The chemical problem at this site on an HNH homing endonuclease from Zindervirus is how to cover a mixed surface. Short strands present tryptophan, leucine, proline and valine, while the surrounding loops offer charged side chains, a histidine and backbone polar groups. A binder has to bury the greasy parts without leaving polar groups short of partners.

The target sequence: MELWLPVKGYEGRYSVSNRGVVVSHLTGKQLTQSCNTFGYKQVSLHKDGKQVSKTVHRLVAEVFIPNHNSLPFVNHKDEDKTNNDVSNLEWCTCQYNTEYSCAKEFTFISPEGKVVDVFNLSSFCKANKLDKAAMQKVSAGLRKSHKGWKSTT

The starting binder, 75 residues long: SKALYFGEKISEYMLEFNLNGDYEKAYKGLEEVEREIKSLLENDKSLSEEERETFKNILDLVQRIKKGVKEAINQ

Modelled complex:
Amino acid sequence: MELWLPVKGYEGRYSVSNRGVVVSHLTGKQLTQSCNTFGYKQVSLHKDGKQVSKTVHRLVAEVFIPNHNSLPFVNHKDEDKTNNDVSNLEWCTCQYNTEYSCAKEFTFISPEGKVVDVFNLSSFCKANKLDKAAMQKVSAGLRKSHKGWKSTT
Amino acid sequence: SKALYFGEKISEYMLEFNLNGDYEKAYKGLEEVEREIKSLLENDKSLSEEERETFKNILDLVQRIKKGVKEAINQ
Repeated sequence: MELWLPVKGYEGRYSVSNRGVVVSHLTGKQLTQSCNTFGYKQVSLHKDGKQVSKTVHRLVAEVFIPNHNSLPFVNHKDEDKTNNDVSNLEWCTCQYNTEYSCAKEFTFISPEGKVVDVFNLSSFCKANKLDKAAMQKVSAGLRKSHKGWKSTT
Repeated sequence: SKALYFGEKISEYMLEFNLNGDYEKAYKGLEEVEREIKSLLENDKSLSEEERETFKNILDLVQRIKKGVKEAINQ
């Protein structure tokens, strides 16, 4: 079931669906979604002569998911930052999504049993032909292994 | 502008649906907006081709929103 609500702070101008689609009321068209440097989908919103980039997952959560405890972050449950269906989103106290945590270290156990420190997960996964989302799940304890790579915990 | 007017009306009924739970009132309000846009497209000869395309797109949006409200009524 596709449901629509006005984008918070942009009532009358933009709406967002529970599936992560953003539309302009002024043109009737979907907004183009781009990826930011952290892999999140974003749209450009215009109001009062100002243009602001907003991440889609936050737009969905702000209107569809109650946030009674004023939690600061929105998490993708399946760790796919392009899956902005409301069922995949939750408010959280931890920044599982490292939008501003560029220096975060990861530590894995290689298939050979060696401890490997990782300072940039995207670059590491590219260099080792690994799936980044799977490695994030391994590091978070949500998955035991990926291609033989394991968490130290 | 007329596009902003319709956008504000659509937003009002989406909030009526979500906040007040009066799905029938929200649906009827969206039907009224739909009729207003159809009348505009049929009767306003001063619309440019660009404006006509814009209001056709807004009409399609209203119809998608209205469908979601009706599916919620039927659950």

The binder meets the site with helices 1 and 3. Every structure here, and every gain, loss or tie, is a computational estimate rather than a measurement. Each variant is built on and compared with the incumbent, the best design so far.

## Variant 1: position 64

The first mutation is arginine 64 to glycine, in helix 3. The arginine forms a salt bridge with the target's Glu2 and rests against its Trp4. Predicted affinity falls sharply, and the binder cannot be placed reliably. Glycine probably forfeits both interactions, and it also tends to destabilize helices.

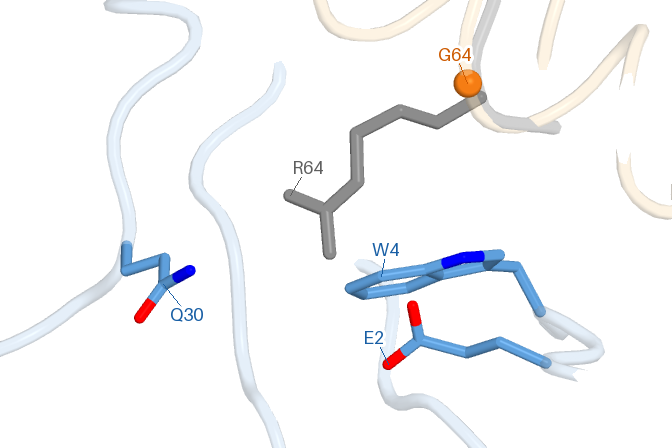
Arginine 64 to glycine near target Glu2 and Trp4, with the old side chain gray, the new residue orange and the target's residues blue. Only one of the repeated predictions is pictured each time, with dashes for its possible hydrogen bonds; some don't hold up in repeat predictions, and the text doesn't count them.

## Variant 2: position 64

The same partner of target Glu2 and Trp4 changes again, arginine 64 to phenylalanine. Predicted affinity drops steeply, with no dependable binding geometry. A ring could pack against tryptophan but cannot pair with glutamate, suggesting that bulk is no substitute for charge.

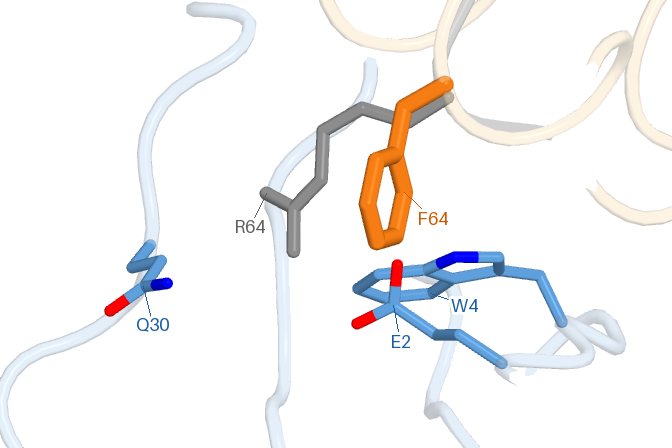
Arginine 64 to phenylalanine, overlaid on the incumbent's pose beside target Glu2 and Trp4.

## Variant 3: position 65

Isoleucine 65 to leucine alters another helix 3 contact with the target's Trp4. The result is a large fall in predicted affinity and an uncertain placement. These side chains are isomers, so branching may matter, though there are no reliable contacts to confirm it.

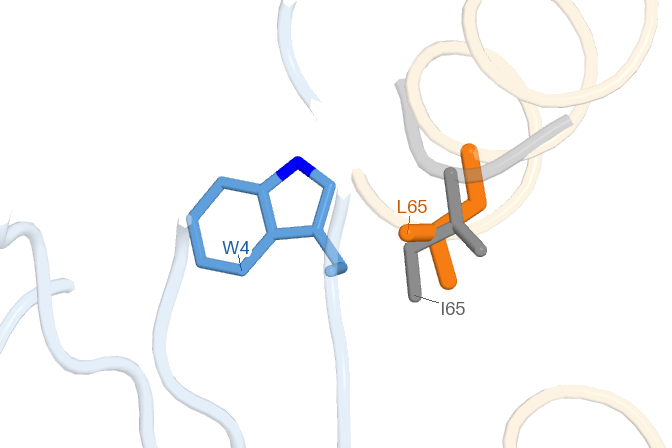
Isoleucine 65 to leucine, overlaid on the incumbent's pose beside target Trp4.

## Variant 4: position 61

Leucine 61 to phenylalanine enlarges a helix 3 residue that sits against the target's Val23. Predicted affinity rises greatly, making this the incumbent. The ring keeps Val23 and also reaches target Trp4 and His25, probably filling space that leucine leaves open. The gain comes even though binder Ile10 loses His25 and binder Asn57 loses its hydrogen bond to the target's Thr27 backbone.

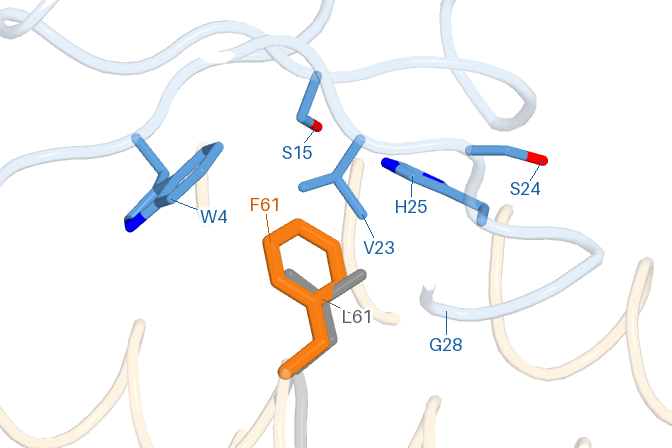
Leucine 61 to phenylalanine among target Trp4, Val23 and His25.

## Variant 5: positions 61 and 71

Two mutations come together, phenylalanine 61 to tyrosine and glutamate 71 to lysine. The phenylalanine touches target Trp4, Val23 and His25, while the glutamate, late in helix 3, touches target Met1. Predicted affinity falls heavily, and no trustworthy complex emerges. Either the added hydroxyl or the charge reversal could be responsible.

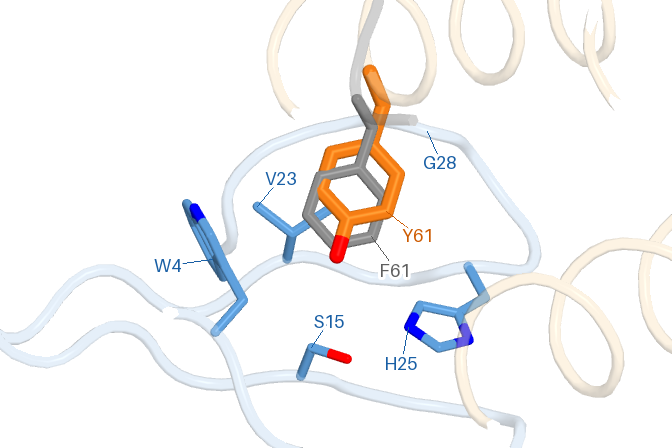
Phenylalanine 61 to tyrosine near target Trp4, Val23 and His25.

## Variant 6: position 7

Glycine 7 to alanine adds a methyl in helix 1, where the binder's backbone hydrogen-bonds to the target's His25. A large drop in predicted affinity follows. Alanine touches target His25 and Leu26, but the hydrogen bond disappears. Binder Ala3 leaves Leu26, binder Arg64 leaves target Trp4, and binder Ser11 switches its hydrogen bond from the target's Gly12 backbone to that of Glu11. The helix seems to settle differently.

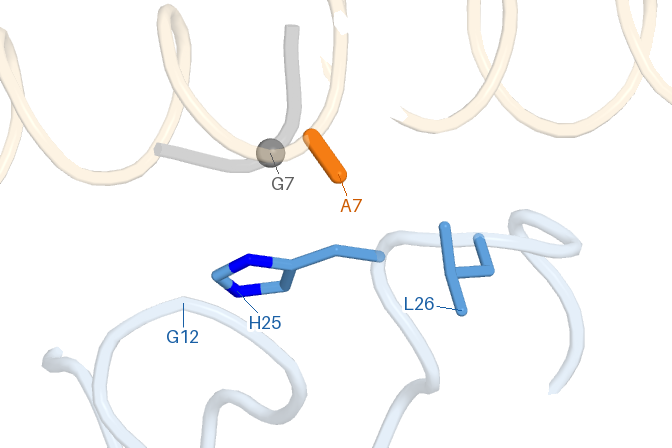
Glycine 7 to alanine beside target Gly12, His25 and Leu26.

## Variant 7: position 71

Glutamate 71 to phenylalanine changes the side chain lying against the target's Met1. Predicted affinity falls. The ring still touches Met1, while binder Phe17 loses target Leu3. Extra hydrophobic surface apparently earns little beside a chain terminus, which is often mobile.

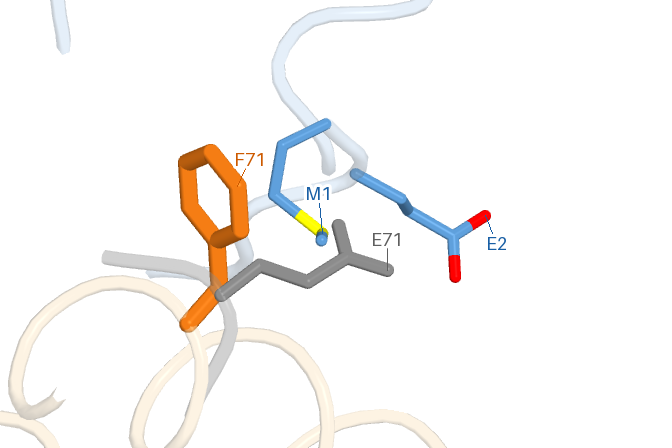
Glutamate 71 to phenylalanine beside target Met1 and Glu2.

## Variant 8: position 7

Glycine 7 to serine revisits the residue whose backbone bonds to target His25. Predicted affinity declines steeply. Serine hydrogen-bonds to the target's Gly12 backbone and touches its His25 and Leu26, and binder Ile58 also reaches Leu26. As with alanine, however, the original bond goes, binder Ala3 leaves Leu26 and binder Ser11 switches partners. The new bond apparently cannot pay for that rearrangement.

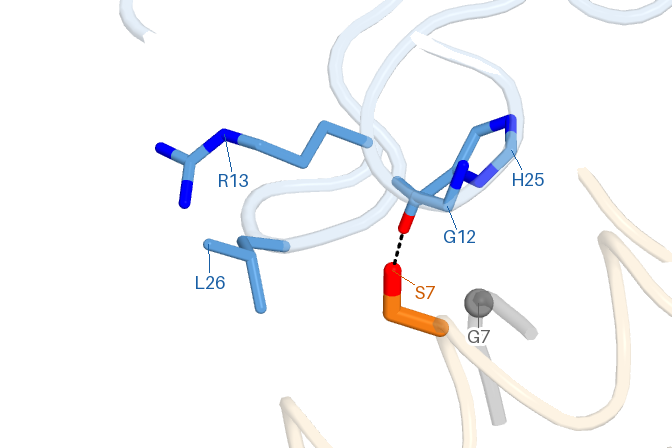
Glycine 7 to serine near target Gly12, His25 and Leu26.

## Variant 9: position 54

Threonine 54 to asparagine changes a helix 3 residue that leans on the target's Thr27. Predicted affinity rises, and the mutation is carried forward. Asparagine keeps that contact, and binder Ile58 now reaches Thr27 too. No new hydrogen bond appears, so a closer fit to the loop is a plausible explanation.

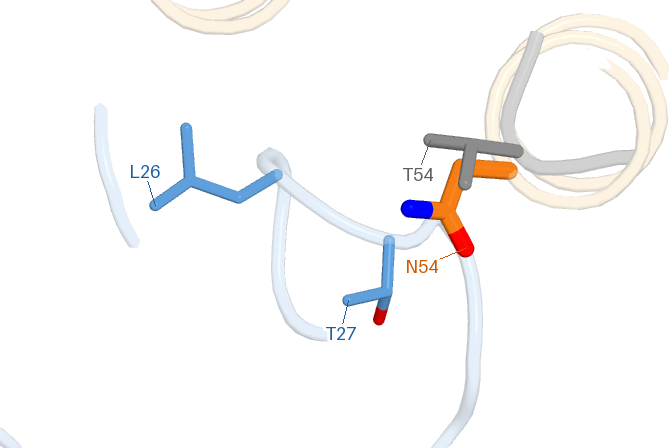
Threonine 54 to asparagine beside target Leu26 and Thr27.

## Variant 10: position 3

Alanine 3 to valine enlarges a helix 1 contact with the target's Leu26. Predicted affinity is essentially unchanged, so the incumbent stays. Valine still meets Leu26, while target His25 gains binder Ile10 and loses binder Phe61, perhaps an even trade.

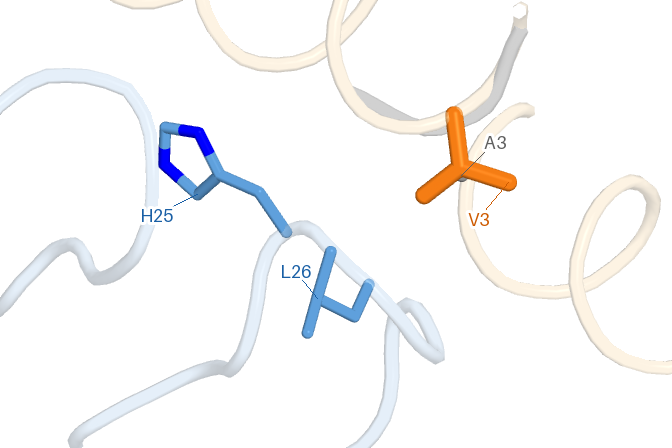
Alanine 3 to valine beside target His25 and Leu26.

## Variant 11: position 61

Phenylalanine 61 to tyrosine now comes alone, at the ring contacting target Trp4, Val23 and His25. Predicted affinity plunges, and the binder's position becomes uncertain. The hydroxyl is enough to do the damage without the lysine of variant 5, perhaps because it is crowded or buried without a partner.

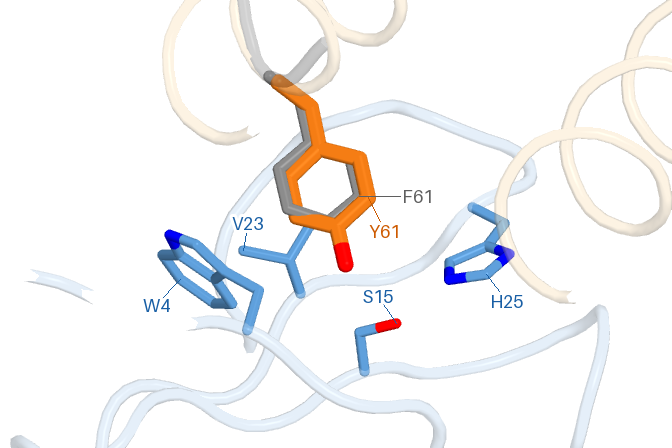
Phenylalanine 61 to tyrosine, overlaid on the incumbent's pose among target Trp4, Val23 and His25.

## Variant 12: positions 11 and 68

Serine 11 to glutamate is paired with glycine 68 to glutamate. The serine, in helix 1, lies against target Pro6; the glycine, in helix 3, only grazes target Met1, Glu2 and Leu3. Predicted affinity falls a long way, with no convincing arrangement of the chains. Crowding or repulsion from the target's own glutamates could explain it, but neither mutation is isolated.

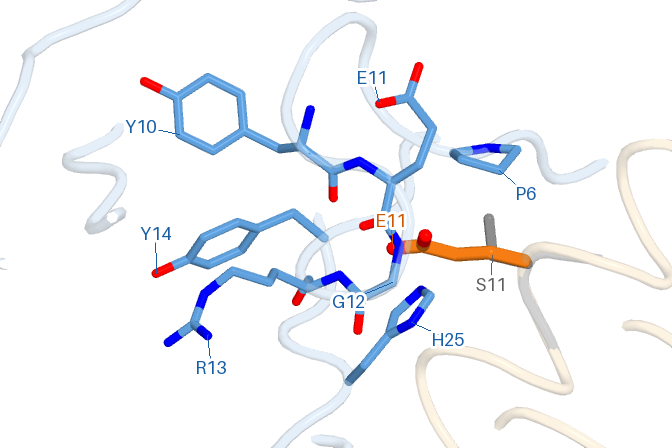
Serine 11 to glutamate, overlaid on the incumbent's pose near target Pro6, Glu11 and Gly12.

## Variant 13: positions 14 and 19

Methionine 14 to leucine accompanies leucine 19 to threonine, both in helix 1. The methionine touches target Trp4, Leu5, Pro6 and Ser15, whereas position 19 has no lasting target contact. Predicted affinity rises, and both mutations join the incumbent. Leucine keeps those partners except Ser15, and Thr19 stays off the interface. Binder Ile10 regains target His25, and binder Ile58 adds target Leu26. A less flexible side chain at 14 may help, but the credit belongs to the pair.

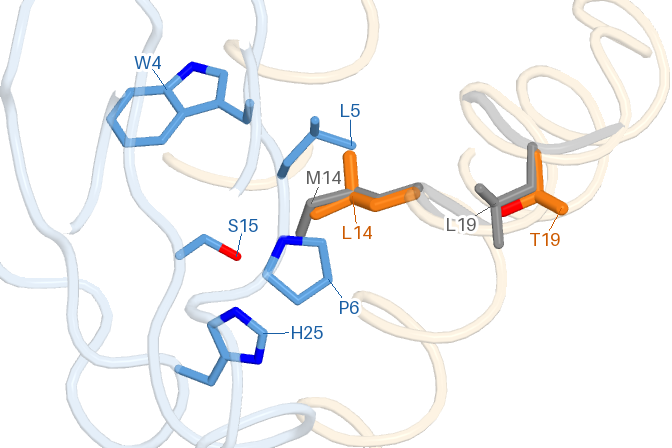
Methionine 14 to leucine, made with leucine 19 to threonine, and target Trp4, Leu5, Pro6 and Ser15.

## Variant 14: positions 20 and 58

Here the mutations are asparagine 20 to proline and isoleucine 58 to glutamine. The asparagine, in helix 1, makes no steady contact, while the isoleucine, in helix 3, lines the target loop from His25 to Gly28. Predicted affinity goes down. Glutamine trades that packing for a hydrogen bond to the His25 backbone, and binder Ser11 loses target Pro6. Lost packing is a likely cause, although Pro20, still away from the target, could disturb its helix.

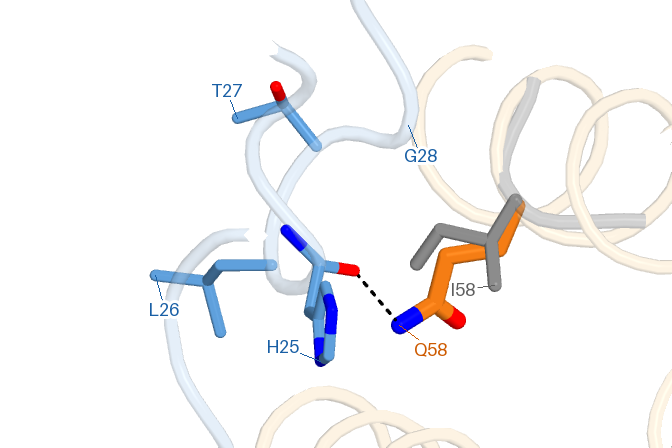
Isoleucine 58 to glutamine along target His25, Leu26, Thr27 and Gly28.

## Variant 15: positions 4 and 58

Leucine 4 to glutamate is combined with isoleucine 58 to glutamine. Both original residues touch target Leu26, the isoleucine also covering His25, Thr27 and Gly28. The fall in predicted affinity is large. Glutamate retains Leu26, and glutamine again swaps packing for the backbone bond. Binder Leu15 gains target Glu11, but binder Ala3, Ser11 and Leu14 lose target Leu26, Pro6 and Leu5, respectively. Making both residues polar may loosen the grip on this loop.

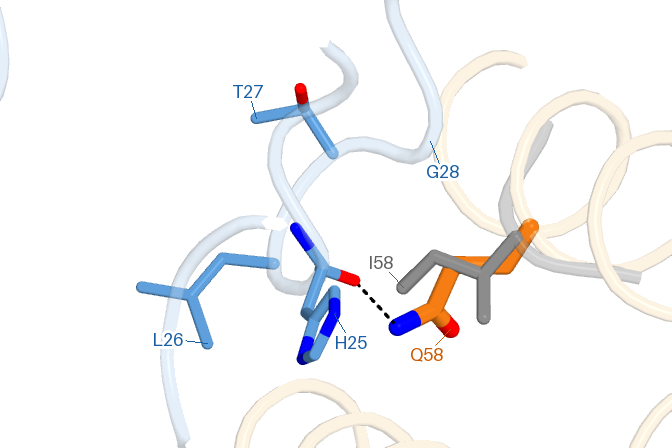
Isoleucine 58 to glutamine beside the target loop from His25 to Gly28.

## Variant 16: position 7

Glycine 7 to proline puts a ring where the binder's backbone bonds to target His25. Predicted affinity holds about level, and the incumbent stands. Proline preserves the bond and touches target His25 and Leu26, although binder Ala3 and Leu4 lose Leu26 and binder Ser11 loses target Pro6. Size alone therefore cannot explain the alanine and serine results; keeping the hydrogen bond fits all three better.

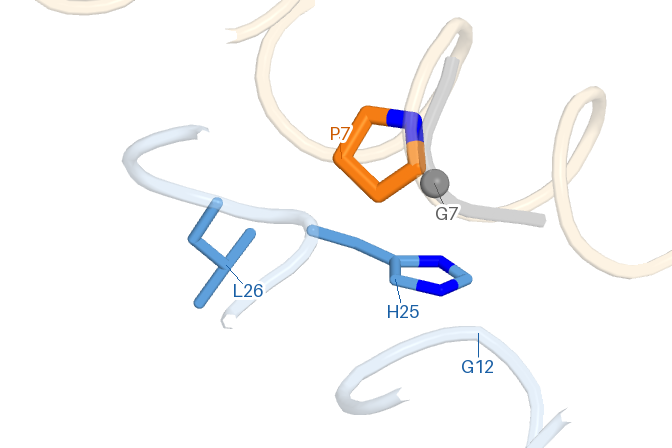
Glycine 7 to proline near target Gly12, His25 and Leu26.

## Variant 17: positions 4 and 12

Leucine 4 to glutamate comes with glutamate 12 to tyrosine, both in helix 1. The leucine touches target Leu26, and position 12 has no persistent partner. Predicted affinity barely moves, so neither mutation is kept. Binder Glu4 still meets Leu26, and Tyr12 makes no steady contact. This tolerance points toward Gln58 as the main liability in variant 15, though it is never tested alone.

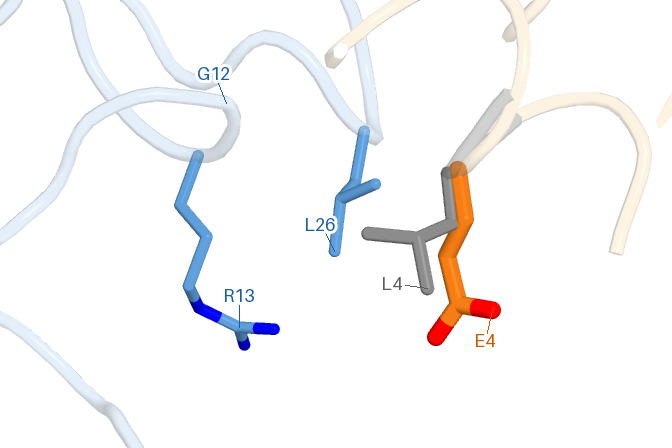
Leucine 4 to glutamate near target Gly12, Arg13 and Leu26.

The best design overall is variant 13, carrying Leu14, Thr19, Asn54 and Phe61. Its predicted affinity is far above the starting binder's, and its interface is modelled with confidence.

Its sequence: SKALYFGEKISEYLLEFNTNGDYEKAYKGLEEVEREIKSLLENDKSLSEEERENFKNILDFVQRIKKGVKEAINQ

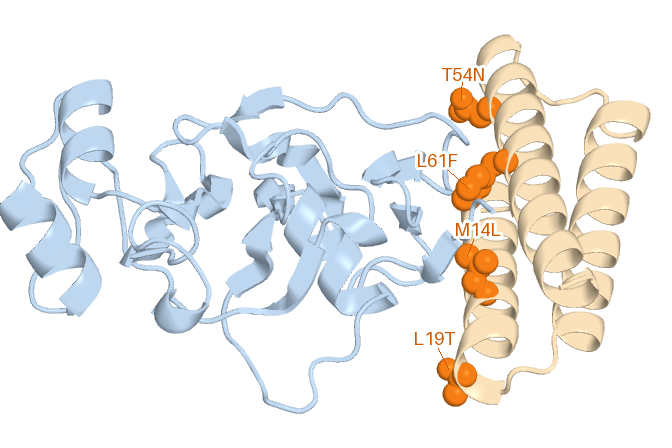
The final complex, with the target pale blue, the binder pale orange and side chains that differ from the start as orange spheres.

The predictions favor a closely fitted hydrophobic center over the target's Trp4, Leu5, Pro6 and Val23. On the binder, that means phenylalanine at 61, isoleucine at 65 and leucine at 14, the last supported only together with Thr19. Arg64 adds a positive charge for target Glu2. Along the target's His25 loop, the preferred binder residues are asparagine at 54, probably isoleucine at 58, and glycine or proline at 7, both of which keep the backbone hydrogen bond. Binder positions 3 and 4 appear more forgiving.

The same predictions argue against tyrosine at 61, leucine at 65, glycine or phenylalanine at 64, alanine or serine at 7, phenylalanine at 71, and glutamates at 11 and 68 together. At this site, a new hydrogen bond appears to be a poor trade when it displaces existing packing or an established bond.